Side-chain changes in a nanobody against gamma-glutamylcyclotransferase

The target is gamma-glutamylcyclotransferase from Arcticibacterium luteifluviistationis.

Target sequence: MSLLFVYGTLMKKYKPNEWSAFLQKNATYVGEASVEGKLYRIDFYPGLVKAEGTVYGEVYKLHEPELVLPRLDDYEDFRPDNLDDSLYLRENVEVKMLHNQKKKTSLIYYFNKSVKYYSEITSGRFSPL

Starting nanobody, numbered sequentially along the chain: DVQLVESGGGLVNPGGSLRLSCAASGRTISTDSMGWFRQAPGKEREFVVAISRTGSTHDAVSLEGRFTISRDNAKNTVYLQINSLRPEDTAVYYCASRRSSPNSPKLGPGIAEYWGQGTLVTVSS

Modelled complex:
């Protein structure tokens, strides 16, 4: 079973797009959750880095992770054979479900470039401009 | 060496349309995510629209779908179609590129590898 935590353009509460539609077709929404980290506005999309802080997002249970993850990796520009060049890195993380405070292990995409050019989203919640 | 050269800017009336071009040289754009940014006087450069190698696009929500990117890999060129022009669209428009995975349209100031020098669009009032 593979859970995925999303915090940006893949969220169902974000502006609909072909990739959030792809996720919703191939996964079951589990609920809202939080994760430790800091959120930055990169452009039309955010980046999450490991740091003290709280970031909020949505958890999905992937129907067929071995088919779904390669497509999401492509969108996130995660390159498992070249981690240094990847825009995001897919890793496991502990998330905390908001409705019951239970902790779960989930996949996440961490931003893998410097955040020095970008402003922190201090609310920890991404929304369209 | 890689160059991106924008063209097609100029003075236009409100409500009009304009098509900008970005011709690339020194590298084929077939390996790249491409995008358009703009900078109005006194403002920071802002995202307009981007397109992946395979044609997946994202646009700025605030622009209400008035800006459409397309690519022609055979001509090594990307385009920006701007419709329903408003005075607030007055800006220098910049083309940007980054080598990417096929379906990622993601770009940004610290992410893009190459930038054009820009083309000015002025919407009269």
């Amino acid at each position: 079973m593979s859970l995925l935590f999303v915090y940006g353009t893949l969220m169902k509460k974000y502006k609909p797009n072909e990739w959030s539609a792809f996720l919703q077709k191939n996964a079951t929404y589990v609920g809202e959750a939080s994760v430790e980290g800091k959120l930055y506005r990169i452009d039309f999309y955010p980046g999450l880095v490991k740091a003290e802080g709280t970031v909020y997002g949505e958890v999905y249970k992937l129907h067929e992770p071995e088919l779904v993850l390669p497509r999401l990796d492509d969108y996130e520009d995660f390159r498992p054979d070249n981690l240094d060049d990847s825009l995001y890195l897919r890793e496991n993380v502990e998330v905390k479900m908001l409705h019951n405070q239970k902790k779960k292990t989930s996949l996440i995409y961490y931003f893998n470039k410097s955040v020095k050019y970008y402003s922190e989203i201090t609310s920890g919640r991404f929304s369209p401009l | 060496d890689v160059q991106l050269v924008e063209s097609g800017g100029g003075l236009v009336n409100p409500g009009g349309s304009l098509r900008l071009s970005c011709a690339a040289s020194g590298r084929t754009i077939s390996t790249d995510s491409m995008g358009w940014f703009r900078q109005a006087p006194g403002k920071e450069r802002e995202f307009v629209v981007a397109i992946s190698r395979t044609g997946s696009t994202h646009d700025a929500v605030s622009l209400e779908g008035r800006f459409t990117i397309s690519r022609d890999n055979a001509k090594n060129t990307v385009y920006l179609q701007i419709n329903s022009l408003r005075p607030e669209d007055t800006a220098v428009y910049y083309c940007a590129s980054r080598r990417s995975s096929p379906n990622s349209p993601k770009l940004g100031p610290g992410i893009a590898e190459y930038w054009g020098q820009g083309t000015l669009v002025t919407v009269s009032s």

All structures and changes in binding described here are computed predictions, not measurements.

Step 1. Arg98Asn replaces a binder CDR3 arginine that forms a salt bridge with target Asp77 and lies near target Arg79. The predicted consequence for complex formation is a large loss. Asn98 has no steady partner, and binder Ser101 loses its hydrogen bonds to target Asp74, suggesting that the bridge helps position the loop. The starting design remains the reference, the best design so far.

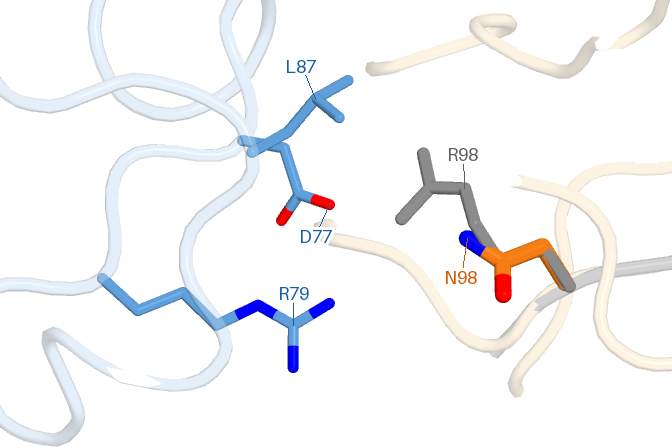
Arg98Asn near target Asp77 and Arg79, with the old side chain gray, the new one orange and target residues blue. Here and below, any dashes link polar atoms that lie close in one sampled model; a bond that most other predictions lack is treated as absent in the text.

Step 2. Asn103Tyr/Lys106Asn/Ile111Trp alters CDR3 residues that respectively hydrogen-bond to target Asp74, pair with target Glu76 and rest against target Leu87, Phe111 and Lys113. Predicted binding suffers greatly. The variant cannot be placed reliably on the target, and no single change can be blamed.

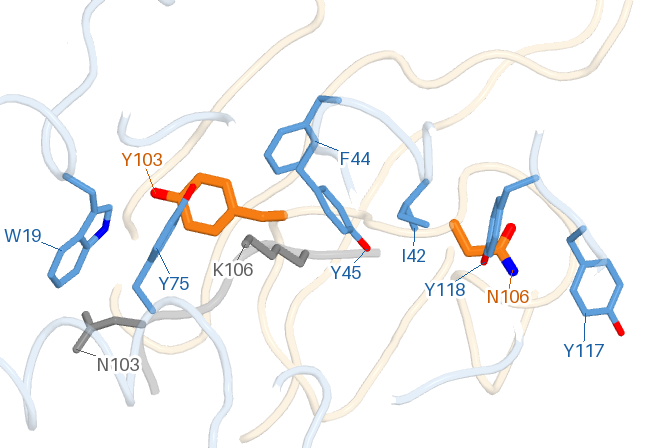
Lys106Asn and Asn103Tyr laid onto the reference pose, with target Trp19, Tyr45 and Tyr75.

Step 3. Asn103Ser shortens a CDR3 residue that touches target Trp19 and hydrogen-bonds to target Asp74. Next to the reference, the variant is predicted to bind better, and it becomes the new reference. Serine keeps the same interactions, while binder Ser101 and Ser104 each lose one, so the contacts do not explain the gain.

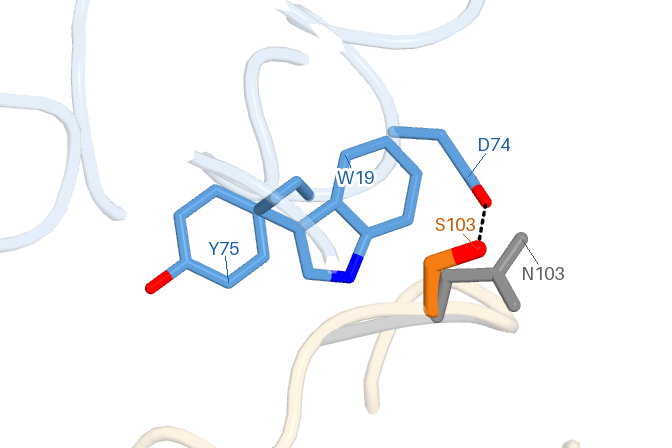
Asn103Ser beside target Trp19, Asp74 and Tyr75.

Step 4. Asp59Gly/Arg99Ser/Pro102Phe involves a CDR2 salt bridge to target Lys15 and, in CDR3, a backbone hydrogen bond to target Arg79 and packing against target Asp74. When these changes enter the reference, modelled binding is greatly weakened. Ser99 keeps the backbone bond and Phe102 reaches further, but the bridge disappears and binder Ser101 loses several contacts. Either loss could contribute.

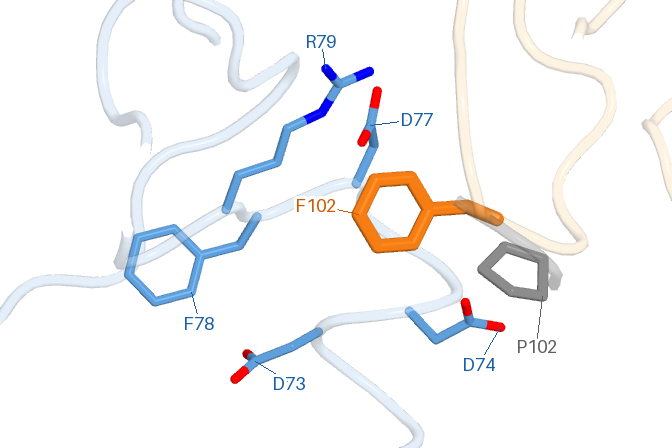
Pro102Phe beside target Asp74, Asp77 and Arg79.

Step 5. Pro105Glu/Leu107Phe changes a CDR3 proline lying against target Tyr75 and a leucine whose backbone bonds to target Tyr45. The variant is predicted to bind far worse. Phe107 retains that bond, Glu105 only grazes Tyr75, and binder Ser56 loses its hydrogen bond to target Glu18. Added charge or bulk may fit poorly among these aromatic rings.

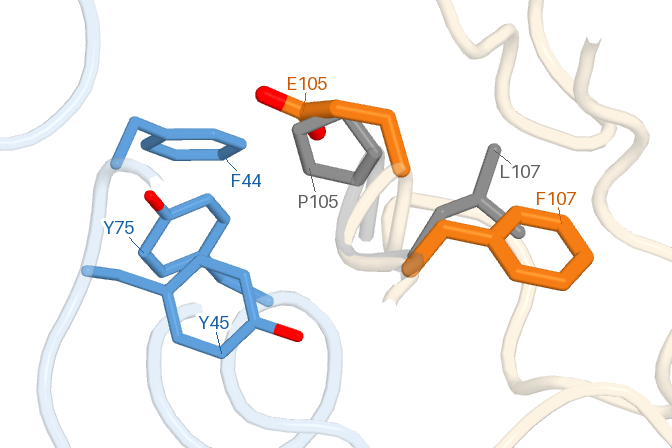
Leu107Phe and Pro105Glu with target Phe44, Tyr45 and Tyr75.

Step 6. Consider Arg98Gly/Pro105Leu, at the salt bridge to target Asp77 and the contact with target Tyr75. It hurts predicted binding. Gly98 makes no lasting contact, and Leu105 merely brushes target Phe44 and Tyr75. The missing bridge is a plausible cause, as in step 1, although the penalty here is smaller.

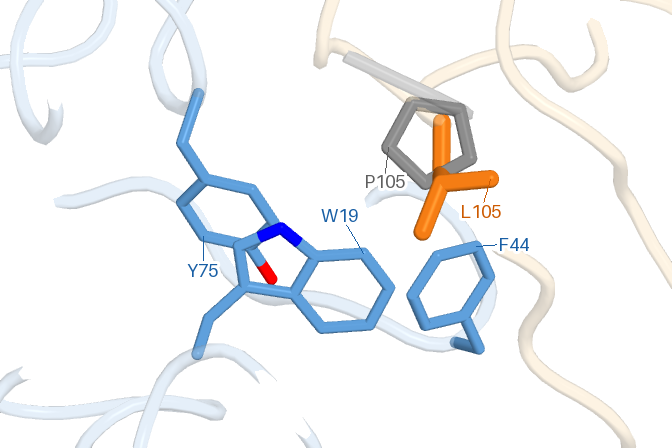
Pro105Leu near target Trp19, Phe44 and Tyr75.

Step 7. Pro102Ile/Ser104Asn/Gly108Leu replaces CDR3 residues that respectively touch target Asp74, bond to the backbone of target Tyr75 and skim target Asp43. The computed result is a large loss of binding. No dependable complex emerges; three larger side chains may be more than the loop can accommodate.

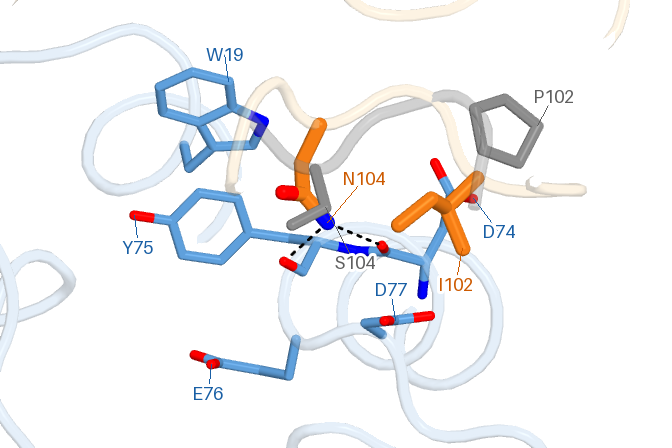
Ser104Asn and Pro102Ile with target Asp74, Tyr75 and Asp77.

Step 8. Arg98Thr/Ser101Asn alters two CDR3 partners of target Asp77, with the serine also bonding to the backbone of target Asp74. Modelled binding suffers severely. Thr98 loses steady contact, and Asn101 bonds to Asp77 only through its backbone. The nanobody shifts, and new salt bridges from binder Arg53 and Arg99 to target Asp74 and Asp85 apparently fail to compensate.

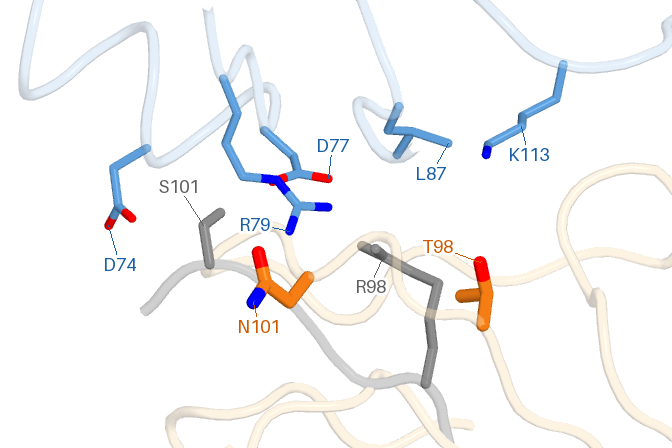
Ser101Asn and Arg98Thr with target Asp74, Asp77 and Arg79.

Step 9. Ser103Arg/Gly108Phe/Gly110Glu changes the serine bonded to target Asp74 and two CDR3 glycines in marginal contact with target Asp43 and Tyr118. Compared with the reference, the variant is expected to bind far worse. Its placement is uncertain, so crowding at these formerly small residues is only a possible explanation.

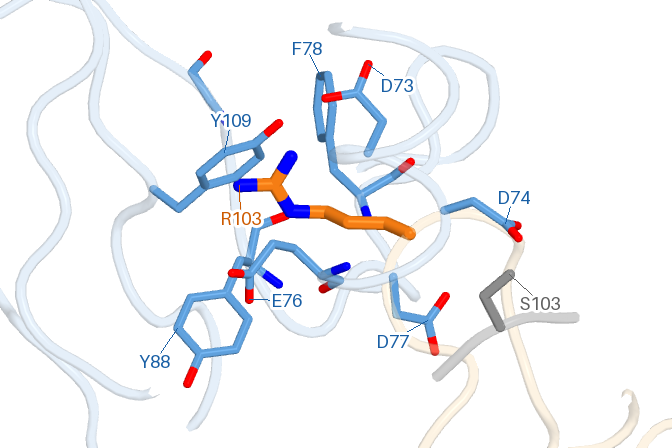
Ser103Arg laid onto the reference pose, with target Asp74, Glu76 and Asp77.

Step 10. Arg98Phe/Pro109Val/Ile111Val involves the bridge to target Asp77, a CDR3 backbone bond to target Tyr118, and packing against target Ile42, Leu87, Phe111 and Lys113. With these changes introduced, predicted binding is much weaker. No reliable pose is found, but phenylalanine cannot form the salt bridge, which may account for part of the loss.

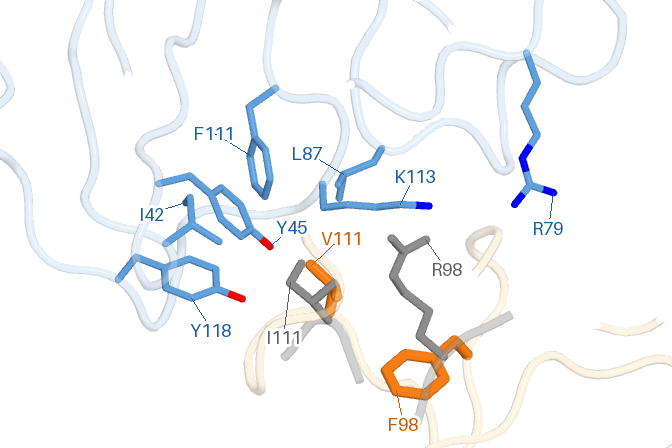
Ile111Val and Arg98Phe with target Ile42, Arg79, Leu87 and Phe111.

Step 11. Pro102Val replaces the CDR3 proline resting on target Asp74. The variant is predicted to bind far worse. Valine keeps that contact, yet binder Phe47, Ser56 and Val61 lose their contacts with target Phe44, Glu18 and Lys15, respectively. Proline restricts the backbone and may hold a loop shape that seats the rest of the nanobody.

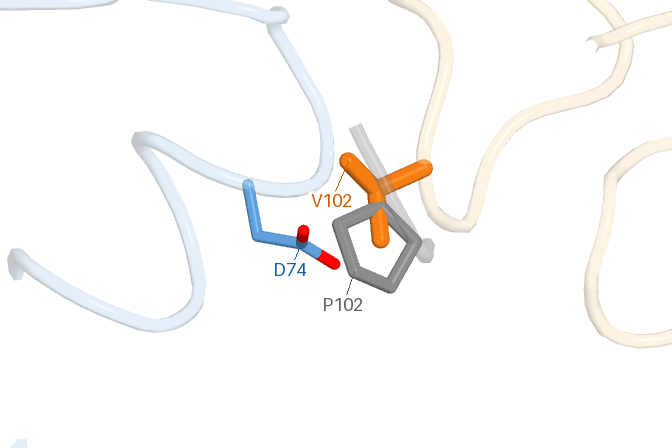
Pro102Val beside target Asp74.

Step 12. Consider His58Phe/Arg99Glu, where the CDR2 histidine touches target Phe44 and the CDR3 arginine's backbone bonds to target Arg79. The pair helps predicted binding and is carried into the reference. Phe58 contacts target Thr9, Asn17, Phe44 and Tyr75, while Glu99 forms a salt bridge with Arg79. Fuller packing and a complementary charge are both plausible benefits, but their contributions cannot be separated.

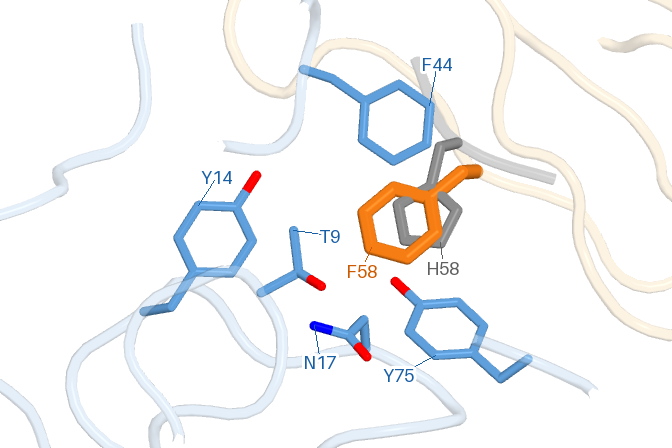
His58Phe among target Thr9, Asn17, Phe44 and Tyr75.

Step 13. Arg98Leu/Pro102Asn/Leu107Phe changes the CDR3 partners of target Asp77, Asp74 and Tyr45. The predicted effect on complex formation is a large loss. There is no trustworthy structure to inspect, although the result agrees with the costs of replacing binder Arg98 and Pro102 individually.

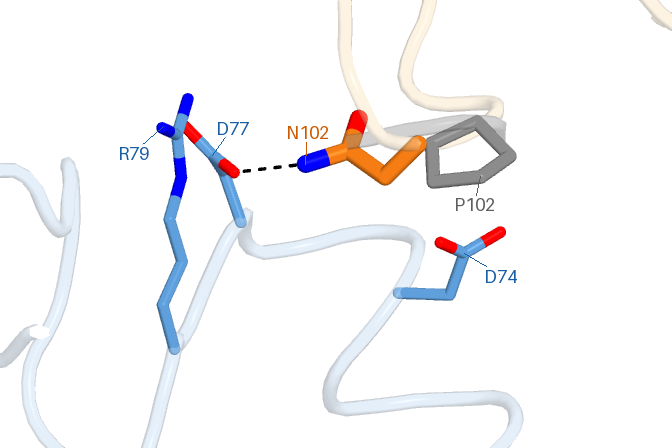
Pro102Asn near target Asp74, Asp77 and Arg79.

Step 14. Phe58Met/Ser101Tyr replaces the CDR2 ring against target Phe44 and Tyr75 and the serine bonded to target Asp74 and Asp77. Computed binding suffers. Met58 keeps most of the ring's contacts, Tyr101 packs without hydrogen bonds, and binder Glu99 loses its bridge. Tyrosine may be too large for this close polar network.

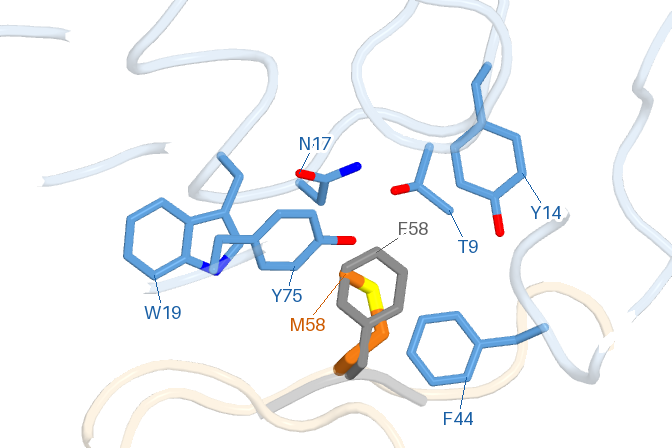
Phe58Met among target Thr9, Asn17, Phe44 and Tyr75.

Step 15. Phe58Tyr/Ser100Arg/Leu107Asn alters the same ring, a CDR3 serine just reaching target Asp77 and Arg79, and the backbone partner of target Tyr45. Against the reference, predicted binding is far worse. Tyr58 packs only against target Phe44, while Asn107 keeps the backbone bond. Arg100 pairs with target Asp85 but approaches Arg79, whose bridge to binder Glu99 disappears. Reduced packing and charge repulsion may both contribute.

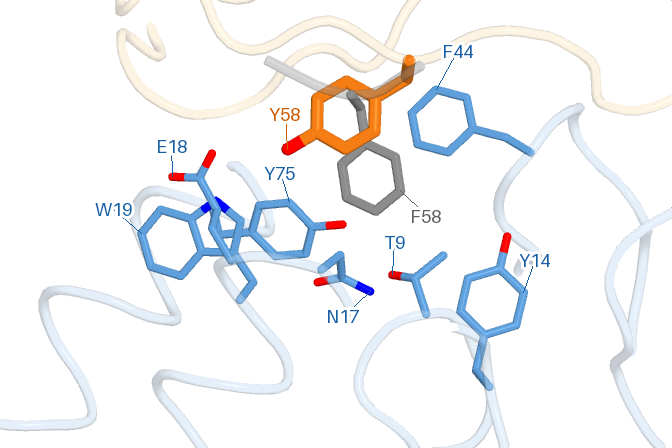
Phe58Tyr near target Asn17, Trp19, Phe44 and Tyr75.

Step 16. Phe58Leu/Pro105Leu/Gly108Ala changes two residues touching target Tyr75 and the glycine near target Asp43. When they are introduced, modelled binding weakens. Ala108 gains target Ile42, but Leu58 retains only target Phe44, which Leu105 scarcely reaches. Leucine may fill the space at binder position 58 less well than a flat ring.

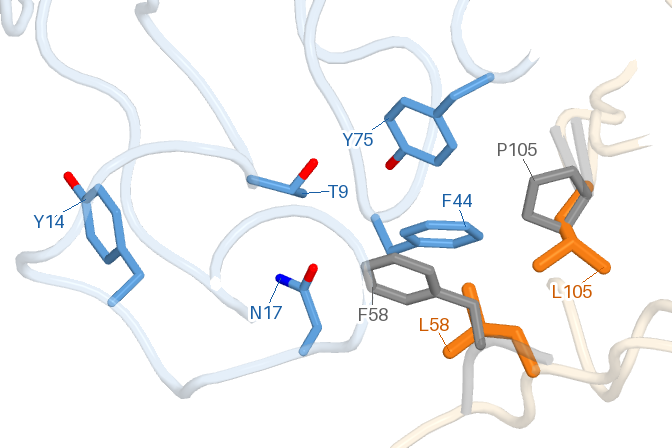
Phe58Leu and Pro105Leu with target Asn17, Phe44 and Tyr75.

Step 17. Ser101Asp/Ser104Gly/Pro109Ala replaces CDR3 hydrogen-bond partners of target Asp74 and Asp77, of target Tyr75 and of target Tyr118, respectively. The variant is expected to bind far worse. All three new residues make only glancing contacts. Asp101 is probably repelled by the target's aspartates, and the other changes may loosen the loop.

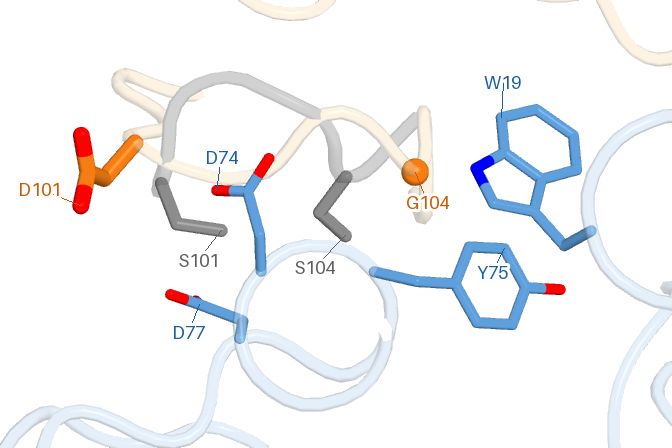
Ser101Asp and Ser104Gly with target Asp74, Tyr75 and Asp77.

Step 18. Consider Pro105Ala/Leu107Val/Gly110His, at CDR3 residues that respectively lie against target Tyr75, bond to target Tyr45 and graze target Tyr118. The combination helps predicted binding and is kept. His110 packs against target Tyr117 and Tyr118, Val107 preserves the backbone bond, and Ala105 only brushes target Phe44. Binder Ser104 releases Tyr75 as binder Ser103 gains it. The new ring contacts may drive the gain, but no variant isolates them.

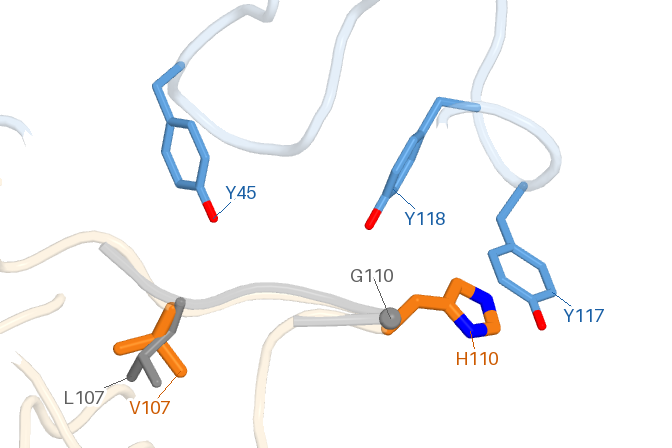
Leu107Val and Gly110His with target Tyr45, Tyr117 and Tyr118.

The best design overall carries His58Phe/Arg99Glu/Asn103Ser/Pro105Ala/Leu107Val/Gly110His. It is predicted to bind far better than the starting nanobody, and its interface is modelled with confidence.

Final sequence: DVQLVESGGGLVNPGGSLRLSCAASGRTISTDSMGWFRQAPGKEREFVVAISRTGSTFDAVSLEGRFTISRDNAKNTVYLQINSLRPEDTAVYYCASRESSPSSAKVGPHIAEYWGQGTLVTVSS

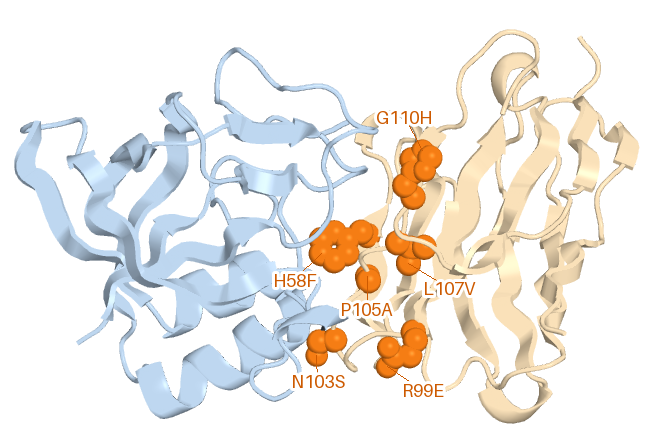
The whole final complex, with the target pale blue, the binder pale orange and side chains that differ from the start as orange spheres.

The predictions favor a CDR3 that matches the target's charged stretch from Asp74 to Arg79. Binder Arg98, Glu99 and Lys106 pair with target Asp77, Arg79 and Glu76, respectively. Small hydrogen-bonding serines at binder positions 101 and 103 flank a rigid Pro102. Single changes support Arg98, Pro102 and Ser103; the other preferences rest on combined changes and modelled contacts.

On the target's aromatic surfaces, the predictions favor binder Phe58 against target Trp19, Phe44 and Tyr75, binder His110 against target Tyr117 and Tyr118, and the nonpolar binder Ile111 against target Leu87 and Phe111. Binder positions 107 and 109 hydrogen-bond through their backbones, and compact side chains suffice at 105 and 107. Framework Phe37, Phe47 and Val61 add packing, while CDR2 Ser56 and Asp59 engage target Glu18 and Lys15.

The predictions disfavor replacing binder Arg98 or Pro102. They also disfavor the tested combinations that put bulk or negative charge at binder position 101, large residues at 103 or 108, or arginine at 100, close to target Arg79.